# Mutating a nanobody against TsaE

The target is tRNA threonylcarbamoyladenosine biosynthesis protein TsaE from an Actinomycetes bacterium.

Target sequence: MNTTMSFRTTSLGETHAFGEAVSELMNPGMTIVLVGGLGAGKTAFTQGVAKGLGIESRVTSPTFTMVATYDVDGRRGIRTLLHADLYRVGSGIEADDLAIGELVEEGAVAMVEWGDVAPDVLGGDQVFVHIETGSEDDERIFHFVDTDDIFNGGLISAAFERWGQS

Starting nanobody, numbered sequentially along the chain: QVQLVESGGGLVQVGGSLRLSCVVSGSIFSNSSVGWYRQAPGKRREMVADILPDGITIYAGSVKGRFTISRDNAKKTSYLQMNNVKPEDTGVYYCRLIYKRQYWGQGTQVTVSS

Folding the sequences together gives this model.
């Protein structure tokens, strides 16, 4: 039986902290596909990841430019954080023109918003994170579906008990 | 080799019900996330519901309480039960399966009429 690993946050600040913790598990060639509706917390989680990679720039969803890249100072071999928002992508040809897979193969990690509604042109080792709102306004639940253990068991470590759900 | 075939679409009256099915060929169904998405003319494709390998379900806010996603691993089939349908539910409904990669069906039309 595949096990979905689920994590709960209760505030924007906690979502940022969770994203920062997840960034410590990331390696070059990883693509995280963020699944969730408008306002689900995809960008907030990405902001946490970016902070954990040492990015001090303002990270906002690149809805109009579709892709933003941020230089990473060589943490765990990662050269670049690629943040993509595929909300406006109309076809696989347009998504492929963004060269996401090529950048990931060259040592980037990718955080892809709305990748679940675009043609499958994404590269790298893909992990799908389903984000839902909880019963409280700022509550978020993150379901990691990591069937290939791309995080190498890191999500089951004691460091993640803080956010874990059973 | 992996094929997804949607069925059950058609014309339904406002307030009515309709059940969509997605049959998946291949052995990967039980370990997959299965989702239903919809696209109205001139609009982008949007998530409606997901069911994860362990049975967790996730719904878009616009359908929560009205639609129910389910799966039958023995039949390699996902169902979307659509109750109390509204005109804004009109569109092409696509089944999507995630197992290491994304796989999409051809879509089935749902038209809600008054």
């Amino acid at each position: 039986m595949n096990t979905t690993m689920s994590f709960r946050t209760t505030s924007l600040g906690e979502t940022h902290a969770f994203g920062e913790a997840v960034s410590e598990l990331m390696n070059p060639g990883m693509t995280i596909v963020l699944v969730g509706g408008l306002g689900a917390g995809k960008t907030a989680f990405t902001q946490g990841v970016a902070k954990g990679l040492g990015i001090e720039s303002r990270v906002t969803s690149p809805t109009f430019t579709m892709v933003a890249t941020y230089d990473v100072d060589g943490r765990r071999g990662i050269r670049t954080l690629l943040h993509a928002d595929l909300y406006r992508v109309g076809s696989g040809i347009e998504a492929d023109d963004l060269a996401i897979g090529e950048l990931v193969e060259e040592g980037a990690v990718a955080m892809v918003e709305w990748g679940d509604v675009a043609p499958d042109v994404l590269g790298g080792d893909q992990v799908f994170v389903h984000i839902e709102t909880g019963s409280e306004d700022d509550e978020r639940i993150f379901h990691f579906v990591d069937t290939d253990d791309i995080f190498n068991g890191g999500l089951i470590s004691a460091a993640f008990e803080r956010w874990g759900q059973s | 080799q992996v094929q997804l075939v949607e069925s059950g679409g058609g014309l339904v009256q406002v307030g009515g019900s309709l059940r969509l099915s997605c049959v998946v060929s291949g052995s990967i169904f039980s370990n997959s996330s299965v989702g239903w998405y919809r696209q109205a003319p001139g609009k982008r494709r949007e998530m409606v519901a997901d069911i994860l390998p362990d049975g967790i379900t996730i719904y878009a806010g616009s359908v929560k309480g009205r639609f129910t996603i389910s799966r039958d691993n023995a039949k390699k089939t996902s169902y979307l039960q659509m109750n109390n349908v509204k005109p804004e539910d009109t569109g092409v409904y696509y089944c999507r399966l995630i197992y290491k990669r994304q796989y999409w069906g051809q879509g089935t039309q749902v038209t809600v009429s008054s």

Every structure and binding outcome here comes from computation rather than experiment.

## Step 1: serine 33 to phenylalanine, leucine 52 to alanine, aspartate 54 to leucine

The nanobody's Ser33, in CDR1, grazes target His130 and Val145. In CDR2, Leu52 packs against target His130 and His143, and Asp54 against target Thr4. Together these mutations produce much weaker predicted binding. No reliable pose emerges, and their effects cannot be separated. The starting design remains the parent sequence.

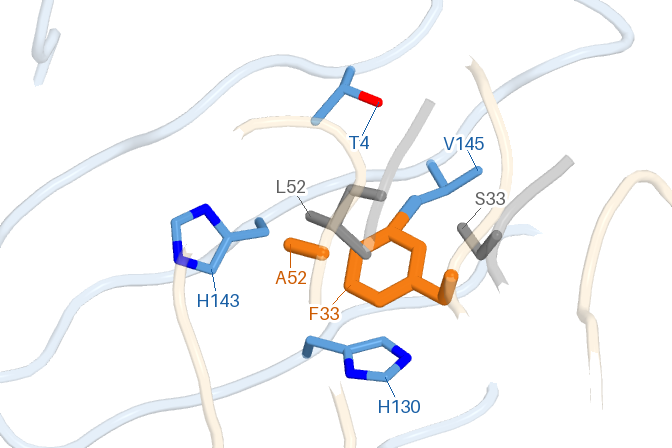
Leucine 52 to alanine and serine 33 to phenylalanine near Thr4, His130, His143 and Val145, with old side chains gray, new ones orange and target residues blue. Here and below, any dashes link polar atoms that lie close in one sampled model; the description keeps to bonds found in a majority of the models.

## Step 2: asparagine 31 to glutamine

Asn31, in CDR1, hydrogen-bonds through its backbone to target Asn2. The mutation is predicted to be roughly affinity-neutral. Gln31 only brushes target Thr147, and framework Arg44 loses its hydrogen bond to target Tyr87, so neither original bond seems essential. The parent sequence stays.

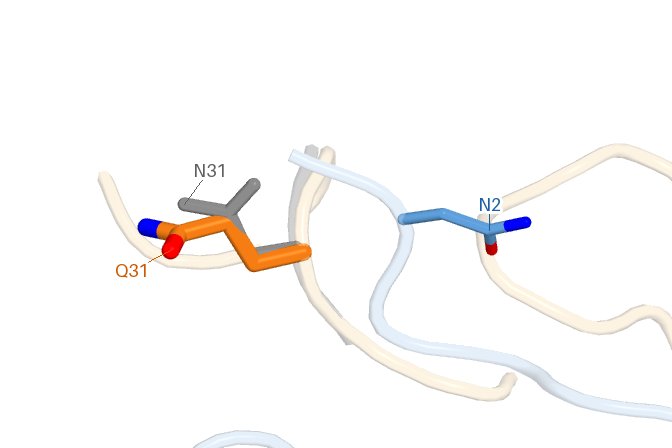
Asparagine 31 to glutamine near target Asn2.

## Step 3: leucine 52 to phenylalanine

Leu52 lies against target His130 and His143. The computed verdict on phenylalanine is strongly detrimental. The complex has no dependable pose, perhaps because a rigid ring cannot fit where branched leucine does. The mutation is dropped.

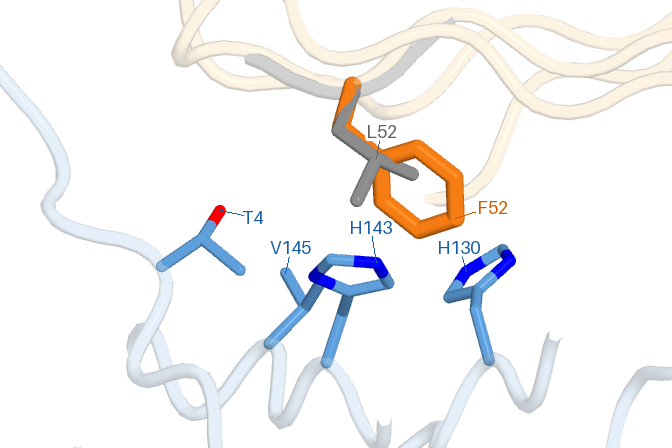
Leucine 52 to phenylalanine, overlaid on the parent pose, with target Thr4, His130, His143 and Val145.

## Step 4: isoleucine 56 to valine

Ile56, in CDR2, packs against target His143. When valine is modeled, the complex is essentially unaffected. The shorter side chain scarcely reaches His143, suggesting that the extra carbon contributes little. The parent sequence keeps isoleucine.

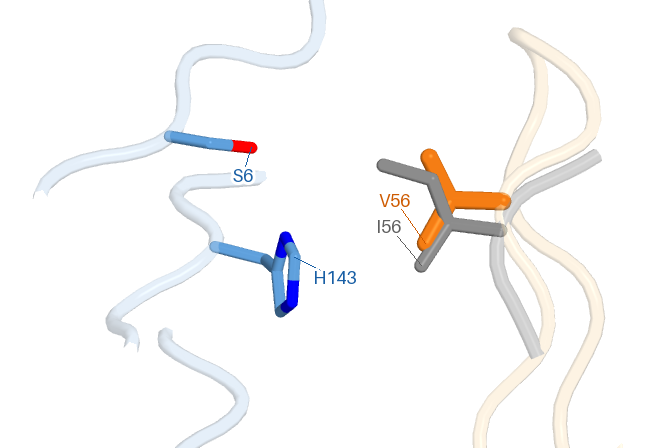
Isoleucine 56 to valine near target Ser6 and His143.

## Step 5: leucine 52 to phenylalanine, threonine 57 to glutamine, isoleucine 58 to proline

In CDR2, Leu52 touches target His130 and His143, Thr57 has no steady contact, and Ile58 rests on target His130 and Glu132. The variant's predicted affinity decreases. Its pose is uncertain, and it is discarded. Phe52, harmful alone, could explain the loss without the other mutations.

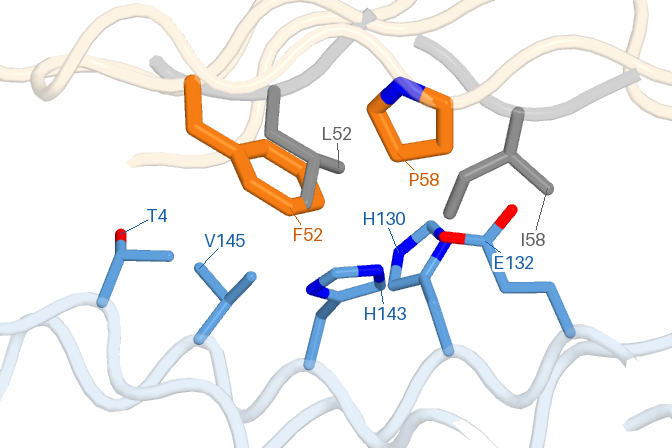
Leucine 52 to phenylalanine and isoleucine 58 to proline, with target Thr4, His130, Glu132, His143 and Val145.

## Step 6: serine 33 to tryptophan

Ser33 sits just within reach of target His130 and Val145. Tryptophan produces far weaker predicted binding. No convincing pose forms, plausibly because the double ring overfills the space. Serine stays.

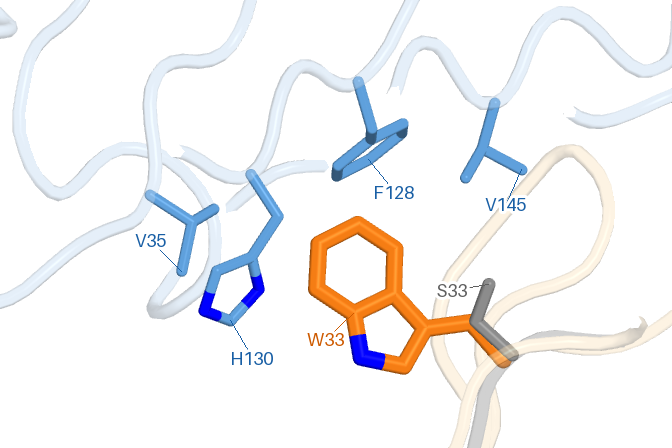
Serine 33 to tryptophan, with target Val35, Phe128, His130 and Val145.

## Step 7: isoleucine 98 to threonine

Ile98, in CDR3, packs against target Phe128. The mutation is predicted to be sharply affinity-reducing. The pose is unresolved, but smaller, polar threonine probably covers the aromatic ring poorly. Isoleucine stays.

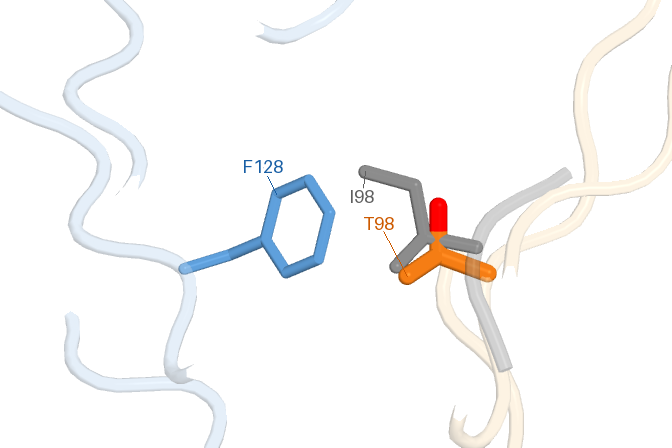
Isoleucine 98 to threonine beside target Phe128.

## Step 8: serine 33 to methionine

Ser33 makes only glancing contact with target His130 and Val145. The computed verdict on methionine is detrimental, though less so than for tryptophan. There is no trustworthy pose and no change of parent sequence. Even flexible hydrophobic bulk appears unsuited to this spot.

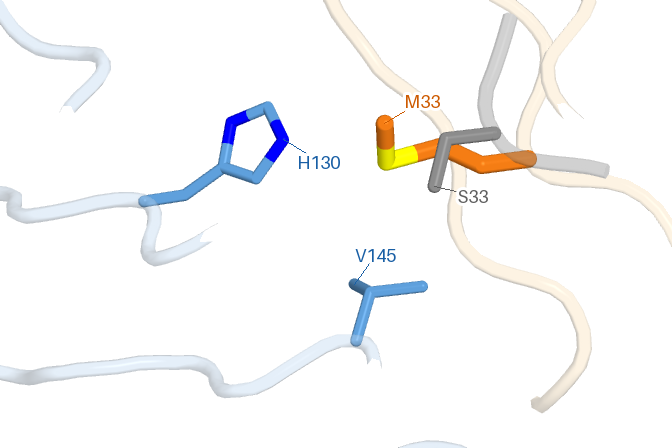
Serine 33 to methionine near target His130 and Val145.

## Step 9: asparagine 31 to glutamine, serine 33 to glutamate, isoleucine 56 to valine

Asn31 bonds through its backbone to target Asn2, Ser33 skims target His130 and Val145, and Ile56 contacts target His143. When all three mutations are modeled, the complex is stabilized. This variant becomes the parent sequence.

Glu33 packs against target Phe128, His130 and Val145 and hydrogen-bonds to His130. Val56 packs on His143, while Gln31 just brushes target Thr147. The pose also shifts. In CDR3, Arg96 gains packing and a salt bridge with target Asp116, and Gln102 bonds to the backbone of target Val117. Framework Tyr37 stops packing on those two residues, and Arg44 loses its bond to target Tyr87.

Glu33 is the likeliest contributor, since the other two mutations were neutral individually, but it is never tested alone. Its carboxylate may give His130 a polar partner that methionine and the aromatic residues do not.

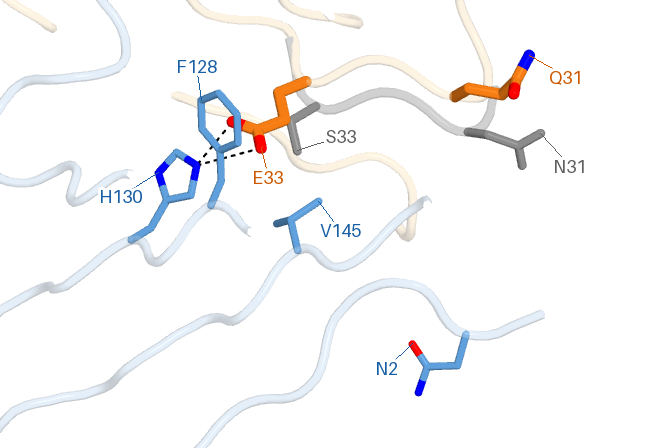
Serine 33 to glutamate and asparagine 31 to glutamine, with target Asn2, Phe128, His130 and Val145.

## Step 10: tyrosine 99 to lysine

Tyr99, in CDR3, has no steady target contact. The lysine variant's predicted affinity increases. Lys99 forms a salt bridge with Asp148 in a target loop, and this charge pairing probably explains the gain. Val56 also gains packing on target Thr4, and Ile98 on target Asp116 and Pro119. Lys99 joins the parent sequence.

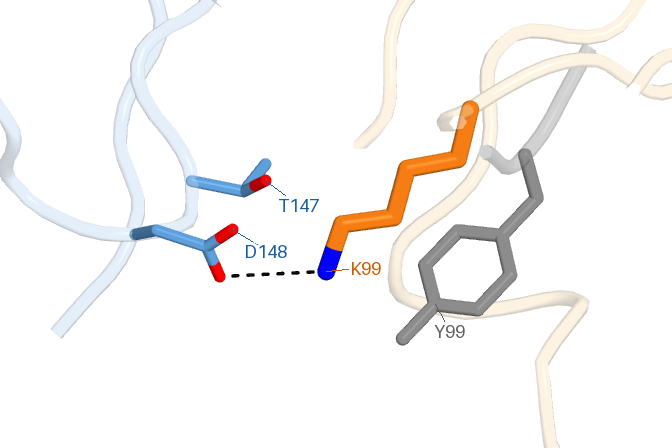
Tyrosine 99 to lysine near target Thr147 and Asp148.

## Step 11: isoleucine 98 to proline

Ile98 now touches target Asp116, Pro119 and Phe128. Proline produces much weaker predicted binding. No reliable pose remains, and isoleucine is kept. Like threonine, proline probably supplies too little hydrophobic reach, and it may also distort the backbone.

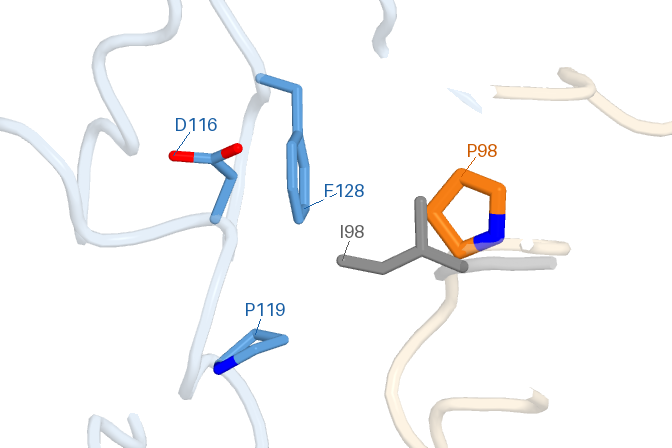
Isoleucine 98 to proline, with target Asp116, Pro119 and Phe128.

## Step 12: aspartate 50 to histidine

Asp50, in CDR2, now only grazes target His130. The mutation is predicted to be strongly affinity-reducing. The pose is uncertain, and so light a contact does not explain the loss, though added bulk or lost charge near His130 might. Aspartate stays.

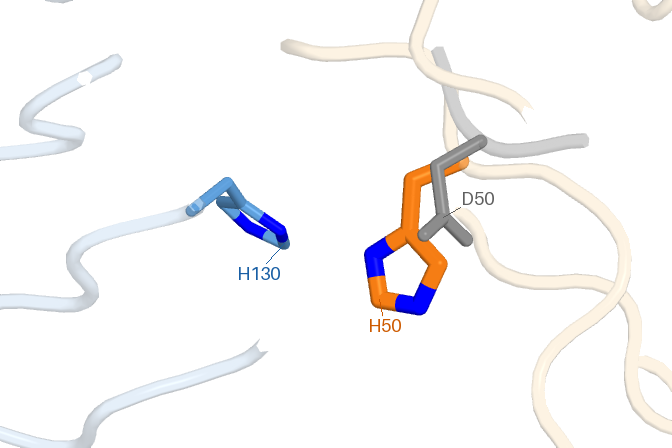
Aspartate 50 to histidine beside target His130.

## Step 13: aspartate 54 to glycine

Asp54 packs against target Thr4 and hydrogen-bonds to both its side chain and backbone. The computed verdict on glycine is beneficial. Gly54 has no steady contact, but neighboring Pro53 gains a backbone hydrogen bond to Thr4, and Arg101 in CDR3 gains packing on target Asp120. Glycine's backbone freedom may let the loop settle more comfortably, outweighing the lost bonds. Gly54 enters the parent sequence.

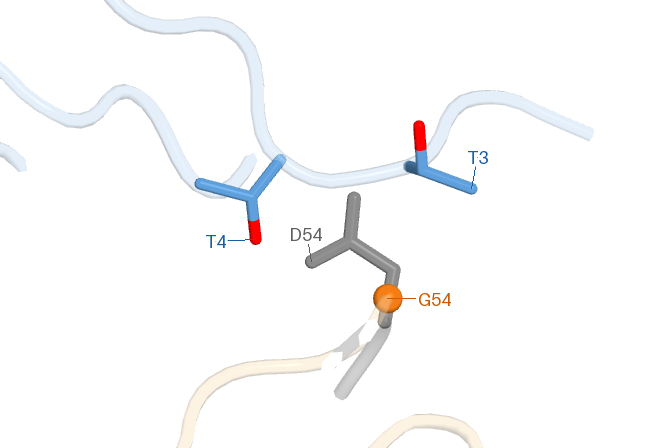
Aspartate 54 to glycine near target Thr3 and Thr4.

## Step 14: leucine 52 to histidine

Leu52 now nestles among target His130, His143 and Val145. When histidine is modeled, the complex is greatly destabilized. It has no dependable pose, and leucine is retained. As with phenylalanine, a flat ring may be the wrong shape.

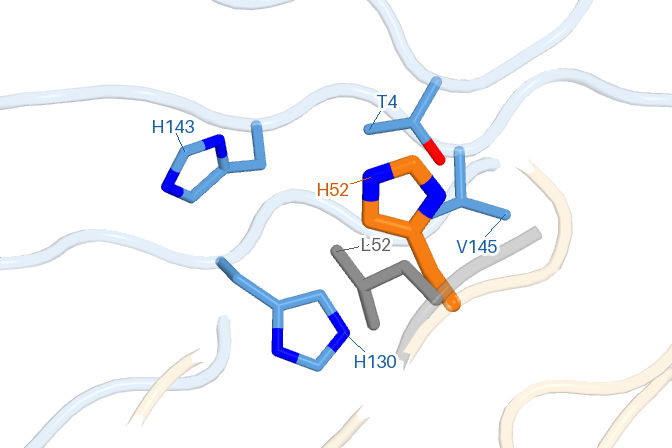
Leucine 52 to histidine, overlaid on the parent pose, with target Thr4, His130, His143 and Val145.

## Step 15: proline 53 to lysine

Pro53 packs against target Val145 and Thr147, and its backbone bonds to target Thr4. The lysine variant's predicted affinity decreases steeply. No convincing pose forms, so proline stays. Its ring probably provides both compact packing and a loop shape that lysine cannot hold.

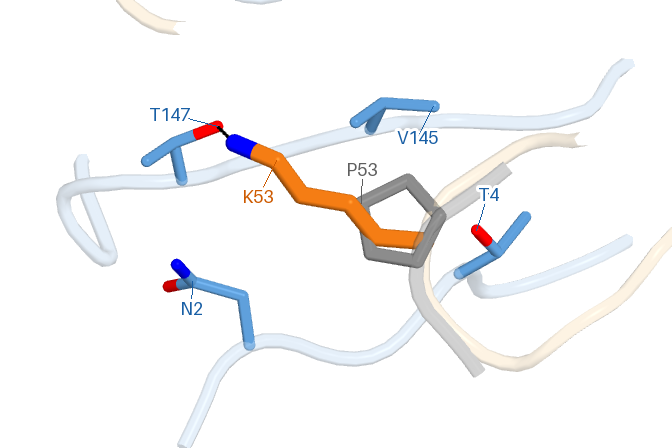
Proline 53 to lysine, with target Asn2, Thr4, Val145 and Thr147.

## Step 16: glutamine 31 to isoleucine, isoleucine 58 to asparagine, isoleucine 98 to threonine

Gln31 brushes target Thr147. Ile58 packs on target His130, Glu132 and His143, and Ile98 on target Asp116, Pro119 and Phe128. These mutations produce far weaker predicted binding. The pose is unresolved, and the variant is discarded. Thr98 was already damaging alone, so little can be concluded about the other two.

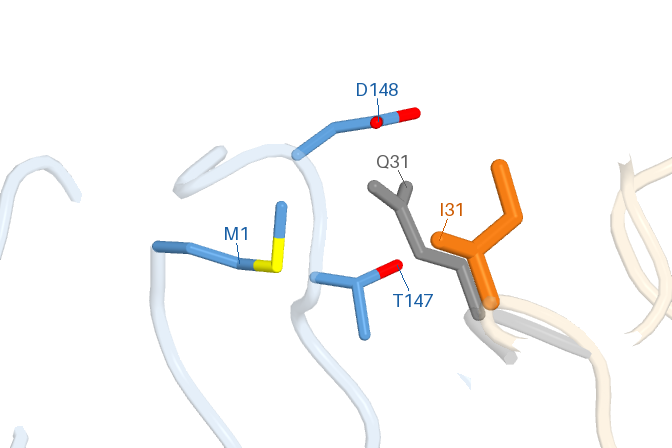
Glutamine 31 to isoleucine, overlaid on the parent pose, with target Met1, Thr147 and Asp148.

## Step 17: leucine 52 to arginine

Leu52 contacts target His130, His143 and Val145. Arginine is predicted to be severely affinity-reducing. No reliable pose emerges, and leucine stays. A long, charged side chain seems to suit this snug site no better than the rings do.

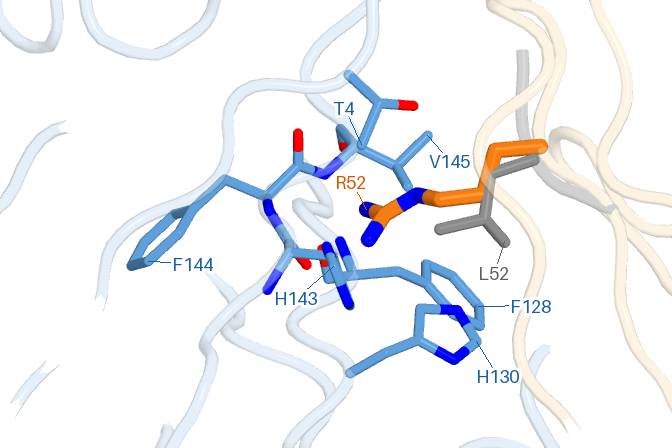
Leucine 52 to arginine, overlaid on the parent pose, with target Thr4, Phe128, His130, His143, Phe144 and Val145.

## The final design

The best design overall comes from step 13 and carries Gln31, Glu33, Gly54, Val56 and Lys99. It is predicted to bind far better than the starting nanobody, with a confidently modeled interface.

Final sequence: QVQLVESGGGLVQVGGSLRLSCVVSGSIFSQSEVGWYRQAPGKRREMVADILPGGVTIYAGSVKGRFTISRDNAKKTSYLQMNNVKPEDTGVYYCRLIKKRQYWGQGTQVTVSS

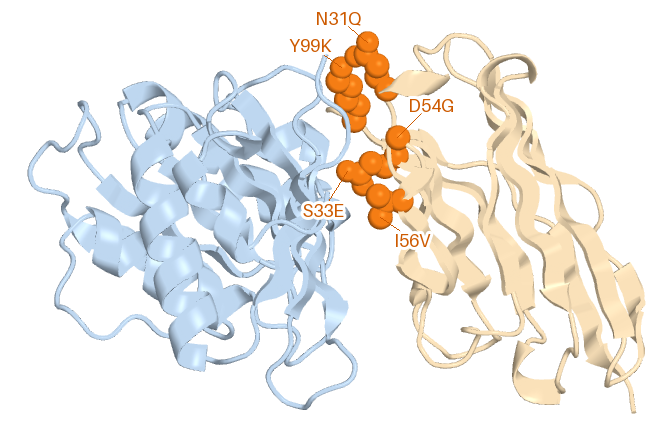
The final complex, with the target pale blue, the nanobody pale orange and the mutated side chains as orange spheres.

## What this target wants from a binder

The predictions favor compact hydrophobic side chains over the target strands bearing Phe128, His130, His143 and Val145. The nanobody's Leu52, Pro53 and Ile98 tolerate none of the replacements tried. Ile58 also packs here, although it is never mutated alone, and position 56 accepts isoleucine or valine.

Polar partners complete the modeled interface. Glu33 bonds to target His130, while Arg96 and Lys99 pair with target Asp116 and Asp148. Arg101 and Gln102 contact the target helix around Asp120. The models also favor glycine at nanobody position 54 and keeping aspartate at 50.

On the nanobody, they argue against large hydrophobic residues at 33, histidine at 50, aromatic rings or arginine at 52, lysine at 53, and threonine or proline at 98.